The target is a bacterial protein containing an ABM domain. Its binding site combines a largely helical stretch with neighbouring strands and loops, and the binder is a 68-residue miniprotein with three helices. All structures and outcomes described here come from prediction, and none from experiment.

Target sequence: MEKVIVRYKLKPGKAAENEQLIKAVYQQLHREGMEGLSYATYKLDDGLTFMHIANYSGEGKAPLPDIEAFKAFQAGMQDRCDELPVVYHVTEIGSYNLRYDYSGSSVESDNN

Starting binder: SMREFAERLIAAYEKYKDEYLNDPLVTDEDKKEFLRLAAKAEAFLRDGDGDITEEELNYFEYMMAFME

A model of the two together, with the target as the first chain:
């Protein structure tokens, strides 16, 4: 898999639940690691539309579905959405500064 | 087209259905929905009588998104 973008829109009132489920996914990813995965989630300004960007450099499928928190996030997705997920298969044209090289923080030095 | 999309998804389904259905982390409700959507896509391809929507095909694809 090269790279995918997933977009969906939640029913009103579902954003807090969805964000808690997503935070659990990132907690598990940070705790356990997943080599070859780049994964980011953005909430759009309407507070209800989400975009997930996933890239996997390994062979075969990205093992995201093996993560318990990811399966918990996926459970009930249909019921949370006003607009069900759409998958876009994309080609990366370029990137710049997508990682905070300073030990995973955007602040490298002292108090700033 | 809808037909080309459904053909691609059924090809993926045939490759990955056993892995999905035997995954203990996938809920029974999601397995049921997965099979329901597969059956609708197959009926659509077989005789054109299926009522599968683009939204249903998109969700079927999402369920398999990381299995390619």
């Amino acid at each position: 898999m090269e790279k995918v973008i997933v977009r969906y829109k939640l029913k009103p009132g579902k954003a807090a639940e969805n964000e808690q489920l997503i935070k659990a996914v990132y907690q598990q990813l940070h705790r356990e690691g997943m080599e070859g995965l780049s994964y980011a989630t953005y909430k759009l300004d309407d507070g209800l539309t989400f975009m997930h960007i996933a890239n996997y450099s390994g062979e075969g499928k990205a093992p995201l579905p093996d993560i318990e928190a990811f399966k918990a996030f996926q459970a009930g997705m249909q019921d949370r959405c006003d607009e069900l997920p759409v998958v876009y298969h994309v080609t990366e044209i370029g990137s710049y500064n997508l990682r905070y090289d300073y030990s995973g923080s955007s602040v490298e030095s002292d108090n700033n | 087209s809808m037909r080309e999309f459904a053909e691609r998804l059924i090809a993926a389904y045939e490759k990955y259905k056993d892995e999905y259905l035997n995954d203990p982390l996938v809920t029974d409700e999601d397995k049921k929905e997965f099979l329901r959507l597969a059956a609708k896509a197959e009926a659509f391809l077989r005789d054109g009588d299926g009522d599968i929507t683009e939204e249903e095909l998109n969700y079927f694809e999402y369920m398999m998104a990381f299995m390619e």

Each round edits the parent sequence, the best binder so far, and is compared with it.

## Round 1: L25A, D30E, Y62F

Binder Leu25 rests against target Asp66, Glu68 and Lys71, Asp30 grazes target Gln74 and Ala75, and Tyr62 lies on target Val6, Met77, Pro85 and Val87. Predicted binding is sharply reduced, and the edits are dropped. The variant has no reliable placement on the target. Shortening the leucine or removing the tyrosine hydroxyl could be responsible, but the three edits cannot be separated.

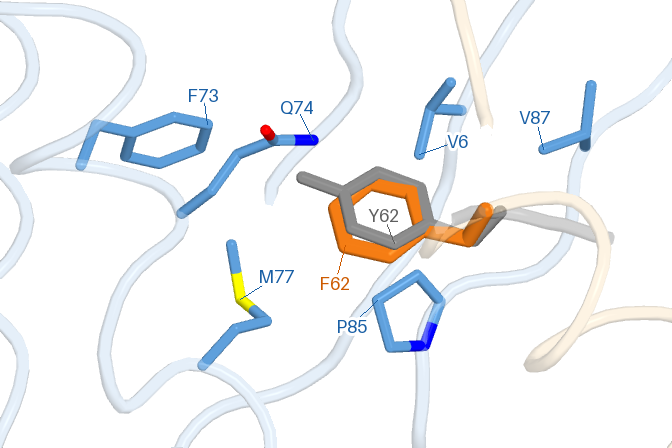
Y62F near target Val6, Met77, Pro85 and Val87, with the old side chain gray, the new one orange and target residues blue. Each close-up shows one of several predicted models, with close polar atoms joined by dashes; the text goes by what most predictions agree on, which may be fewer bonds.

## Round 2: V26T, M67Y, E68D

Binder Val26 touches target Lys71, while the binder's Met67 and Glu68 only brush target Lys61. The modelled interaction gets stronger, and all three edits enter the parent sequence. Thr26 and Tyr67 both hydrogen-bond to target Lys71, and the Tyr67 ring meets target Pro65; Asp68 stays peripheral. Giving the lysine two hydroxyl partners plausibly helps, though no edit is isolated.

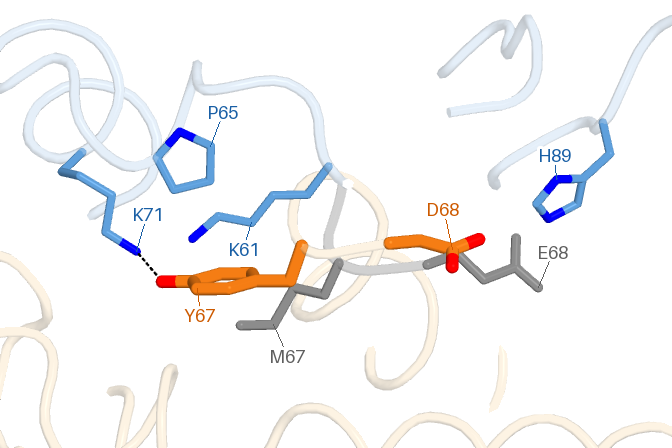
E68D and M67Y with target Lys61, Pro65, Lys71 and His89.

## Round 3: E61N

Binder Glu61 lies against target Val87 and hydrogen-bonds to target His89. The edit is predicted to diminish binding and is discarded. Asn61 hardly reaches either residue, suggesting that glutamate's length, and perhaps its charge, suits this strand.

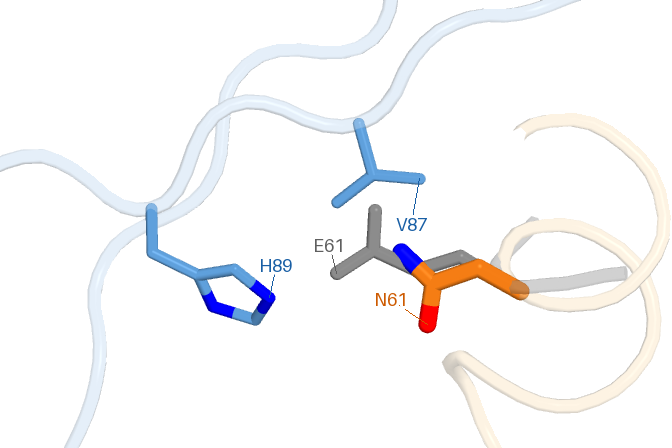
E61N beside target Val87 and His89.

## Round 4: Y62L

Binder Tyr62 covers target Val6, Met77, Pro85 and Val87, and in this parent also hydrogen-bonds to target Gln74. With leucine, the modelled interaction gets much weaker, so tyrosine stays. No dependable bound arrangement emerges. Leucine is hydrophobic, but it lacks the broad ring and polar tip that this patch appears to favor.

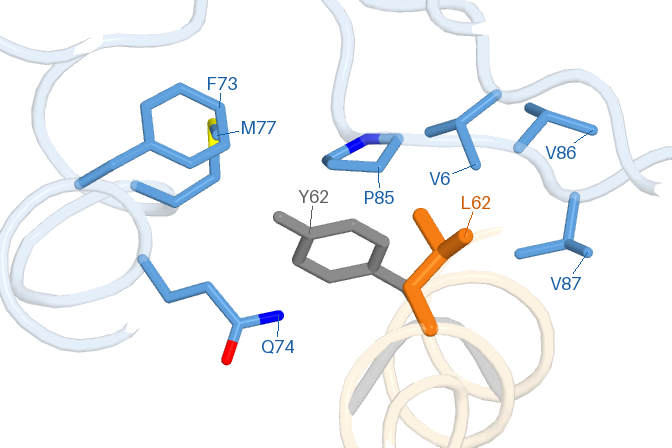
Y62L laid onto the earlier design's pose, with target Val6, Gln74, Met77, Pro85 and Val87.

## Round 5: T27Y

Thr27, in a binder loop, makes only glancing contact with target Ala75. Predicted binding is improved, and T27Y is carried forward. Tyr27 spreads across target Lys71, Ala72 and Ala75, where small alanines probably leave room for a ring to cover the helix surface. Elsewhere, binder Glu29 gains a hydrogen bond to the backbone of target Gly76, while binder Glu33 loses one to target Gln78.

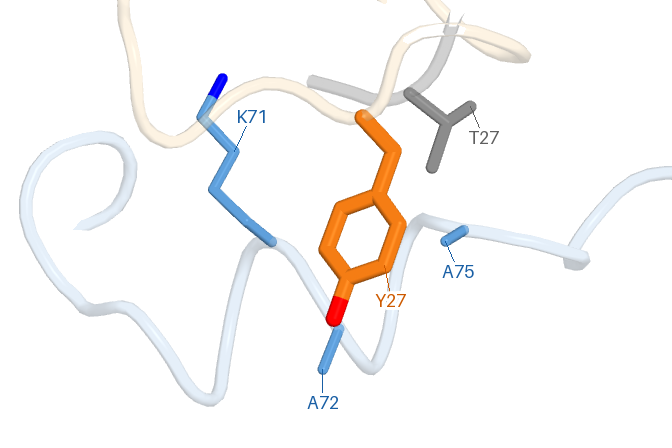
T27Y with target Lys71, Ala72 and Ala75.

## Round 6: D68V

The binder's last residue, Asp68, skims target Gly60, Lys61 and Ala62. Predicted binding is essentially unchanged, and the parent sequence stands. Val68 only grazes target Lys61, so this end seems to contribute little. Farther away, binder Glu33 regains its bond to target Gln78, and binder Asp23 loses its salt bridge to target Lys71.

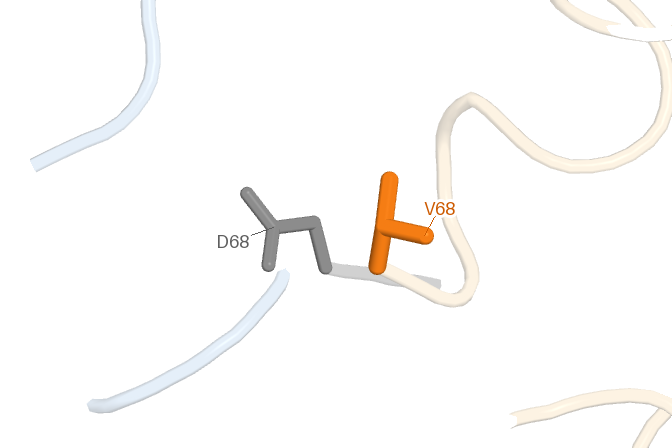
D68V, with no target residue close enough to be drawn.

## Round 7: E33I, D49S, A65V

Binder Glu33 has slight contact with target Gln78, Asp49 has no persistent partner, and Ala65 just reaches target Met1 and Val87. Together the edits are predicted to boost binding, and all are kept. Ile33 settles against target Gln78, which also gains a hydrogen bond from binder Arg36, and Val65 meets target Val87. Ser49 remains out of contact. Added nonpolar packing is a reasonable explanation, although binder Tyr62 loses contact with target Met77 and the credit cannot be divided.

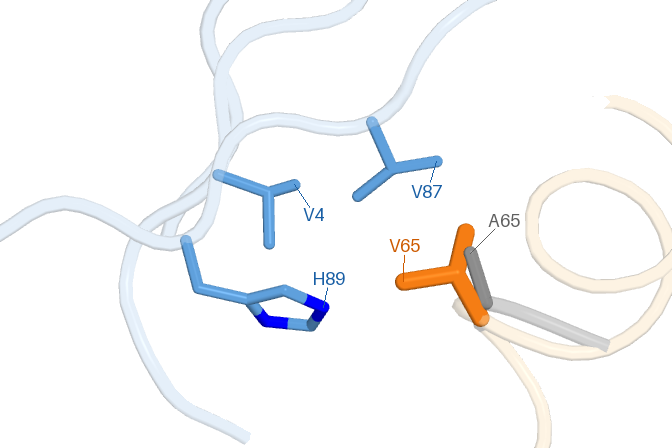
A65V with target Val4, Val87 and His89.

## Round 8: Y20M, L25I, E29R

Binder Tyr20 brushes target Lys71, and Leu25 contacts target Asp66, Glu68 and Lys71. Binder Glu29 bonds to the target Gly76 backbone but sits near the like-charged target Asp79. The modelled interaction gets far weaker, and none of the edits survives. Met20 has no lasting contact, Ile25 keeps leucine's partners, and Arg29 trades the backbone bond for a salt bridge with target Asp79. Binder Ile33 and Arg36 both let go of target Gln78, which may outweigh the better charge pairing.

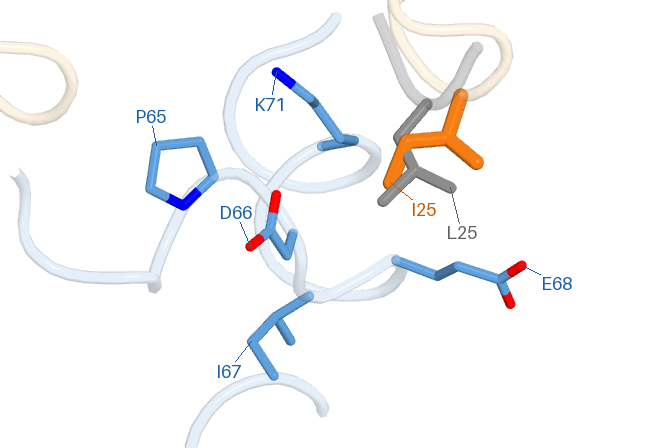
L25I with target Asp66, Glu68 and Lys71.

## Round 9: L25R, I33N, Y59Q

Binder Leu25 again starts against target Asp66, Glu68 and Lys71, Ile33 against target Gln78, and Tyr59 across target Met77, Gln78, Leu84 and Pro85. Predicted binding falls steeply, leaving the parent sequence in place. Arg25 forms a salt bridge and a backbone hydrogen bond with target Asp66, and Gln59 bonds to target Gln78. However, Gln59 no longer covers target Met77 or Pro85, Asn33 scarcely meets target Gln78, and binder Glu55 releases target Leu84. The new polar bonds apparently cannot replace the lost packing.

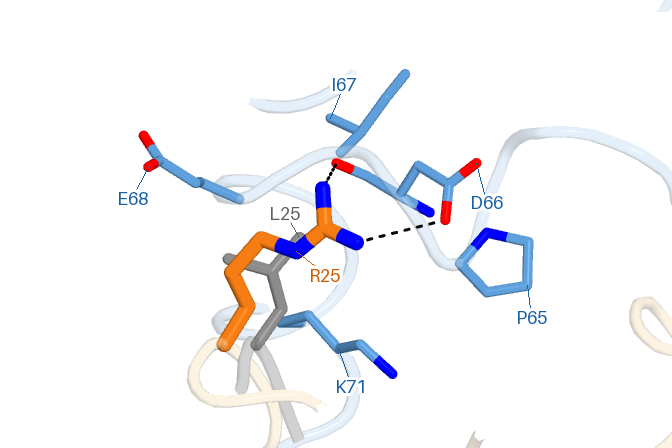
L25R with target Asp66, Glu68 and Lys71.

## Round 10: D23N, N58A, Y67F

Binder Asp23 forms a salt bridge with target Lys71, Asn58 touches target Val86, and Tyr67 contacts target Pro65 while bonding to Lys71. This set is predicted to diminish binding greatly and is rejected. Asn23 bonds to the target Pro65 backbone instead, Ala58 largely withdraws from target Val86, and Phe67 lies against target Lys61 and Pro65. Removing two polar partners of target Lys71 at once may be costly, as may the thinner strand contact.

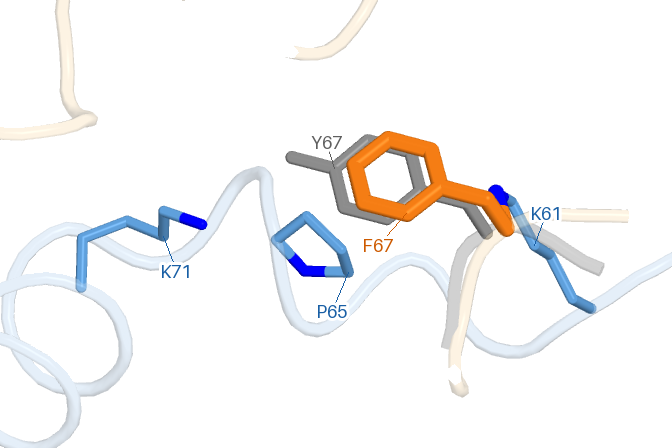
Y67F with target Lys61, Pro65 and Lys71.

## Round 11: D23S

This edit alone replaces binder Asp23, the salt-bridge partner of target Lys71. The modelled interaction stays about the same, and Asp23 is retained. Ser23 has no regular target contact, while binder Tyr62 and Val65 pick up target Met77 and Val4, respectively. The bridge seems dispensable, so its loss alone is unlikely to explain round 10.

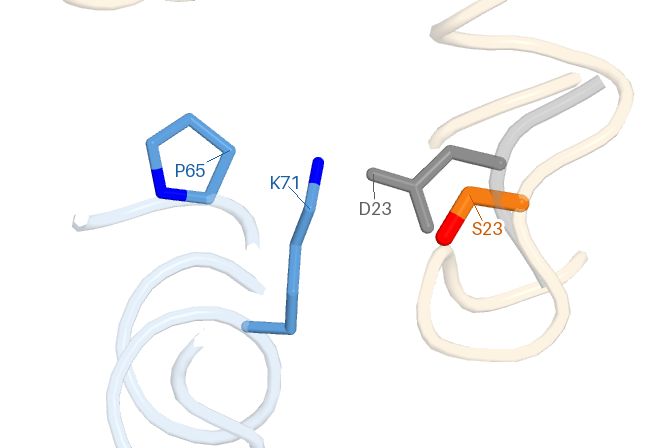
D23S near target Pro65 and Lys71.

## Round 12: T26Q

Binder Thr26 hydrogen-bonds to target Lys71. Predicted binding holds roughly level, and the edit is not adopted. Gln26 only brushes the lysine, and several contacts elsewhere shift. This bond also looks expendable, perhaps because the lysine has other partners.

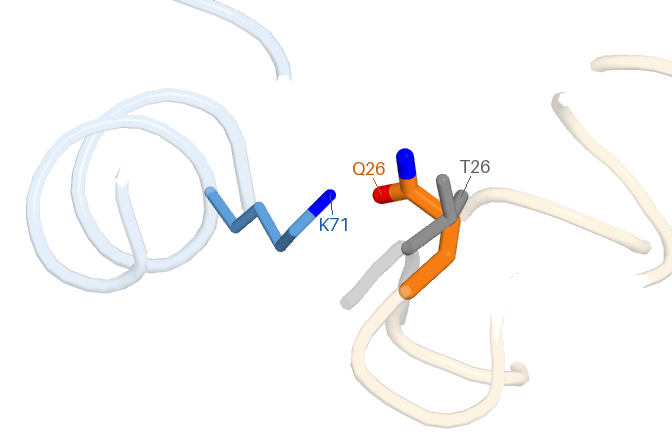
T26Q beside target Lys71.

## Round 13: Y62N

In the current parent sequence, binder Tyr62 sits on target Val6, Pro85 and Val87. Asparagine is predicted to diminish binding severely and is set aside. The variant cannot be positioned with confidence. A short, polar amide is probably a poor match for this nonpolar surface.

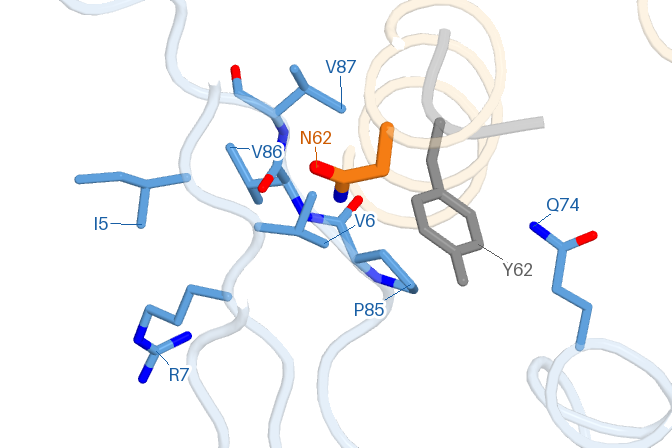
Y62N laid onto the earlier design's pose, with target Val6, Gln74, Pro85 and Val87.

## Round 14: E19A, E55Q, Y59F

Binder Glu19 pairs with target Lys61, Glu55 touches target Leu84 and bonds to its backbone, and Tyr59 covers target Met77, Gln78, Leu84 and Pro85. There is no appreciable change in predicted binding, so the parent sequence remains. Ala19 gives up the salt bridge, Gln55 keeps the backbone bond but not the packing, and Phe59 keeps all of tyrosine's partners. At position 59, the ring appears to matter more than the hydroxyl.

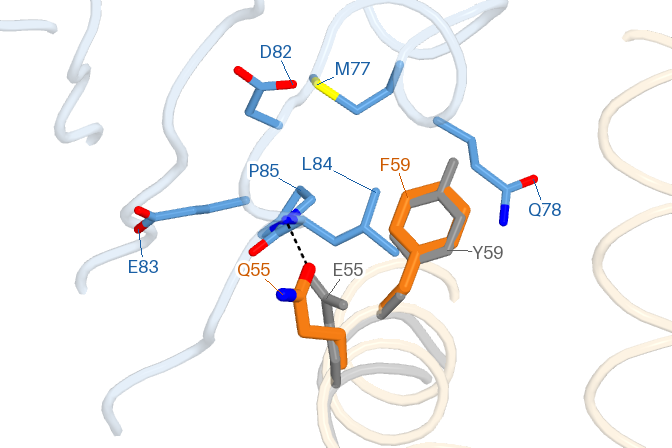
Y59F and E55Q with target Met77, Gln78, Leu84 and Pro85.

## Round 15: Y62L

Leucine again replaces binder Tyr62, which contacts target Val6, Pro85 and Val87, now in a later parent sequence. Predicted binding is greatly reduced, and the edit is dropped. This time Leu62 reaches the same three residues, so the local contacts do not explain the result. Binder Ile33 loses target Gln78 and binder Glu55 loses its bond to target Leu84, hinting that the smaller side chain changes how the binder sits.

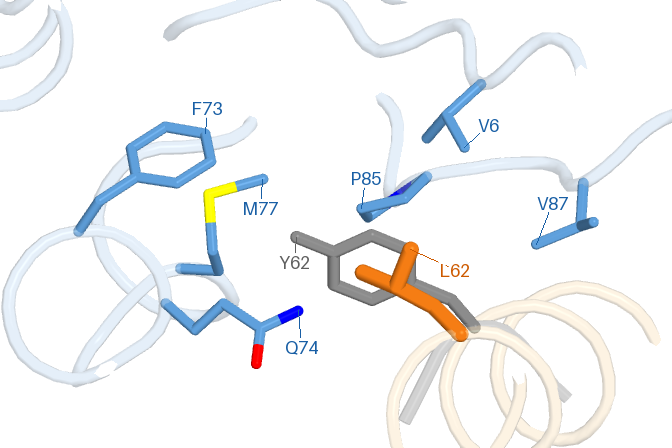
Y62L with target Val6, Met77, Pro85 and Val87.

## Round 16: Y27A, N58Y, Y59I

Binder Tyr27 covers target Lys71, Ala72 and Ala75, Asn58 touches target Val86, and Tyr59 spans target Met77, Gln78, Leu84 and Pro85. The modelled interaction gets markedly weaker, and the parent sequence is kept. Ala27 merely grazes target Ala75, Ile59 holds only target Leu84 and Pro85, and Tyr58 adds no partner beyond target Val86. Losing two well-placed rings is the likely cost, though their shares are unknown.

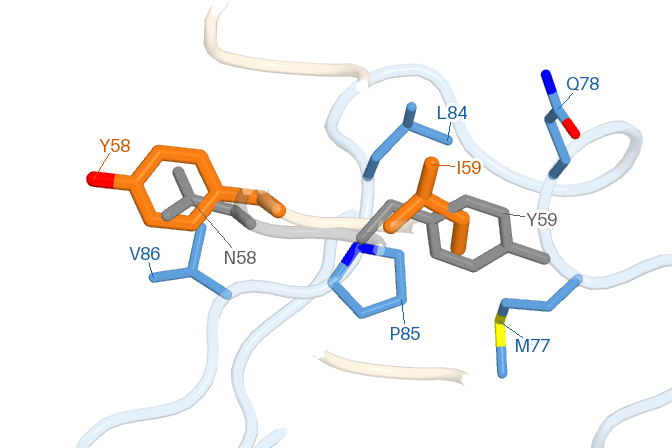
Y59I and N58Y with target Met77, Gln78, Leu84, Pro85 and Val86.

## What the target favors

The best design comes from round 7 and carries V26T, T27Y, E33I, D49S, A65V, M67Y and E68D. Its interface is confidently modelled, and its predicted binding is much stronger than the starting binder's.

Final binder: SMREFAERLIAAYEKYKDEYLNDPLTYDEDKKIFLRLAAKAEAFLRDGSGDITEEELNYFEYMMVFYD

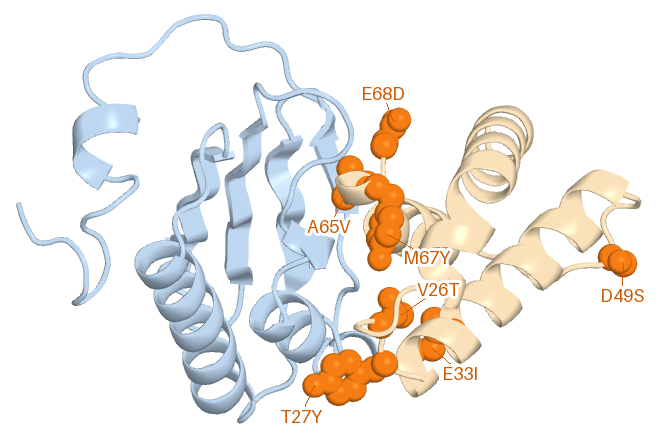
The final complex, with the target pale blue, the binder pale orange and side chains that differ from the start as orange spheres.

The predictions favor a third binder helix rich in aromatic side chains. Tyr62 over target Val6, Pro85 and Val87 has the clearest support, along with a ring at 59 over target Met77 to Pro85. Binder Phe66 covers target Val4, Leu64, Pro65 and Phe70 among others, but is never varied. Glu61 is preferred to asparagine beside target His89, and Tyr27 to threonine against target Lys71, Ala72 and Ala75.

Binder Ile33, Val65 and Tyr67 also appear useful, though each arrives with other edits. Leu25 is the cautious choice, since every set replacing it fares far worse. Binder positions 19, 23, 26 and 68 look more forgiving. The predictions argue against shrinking the rings at 27, 59 and 62, and against giving up nonpolar packing for new salt bridges or hydrogen bonds.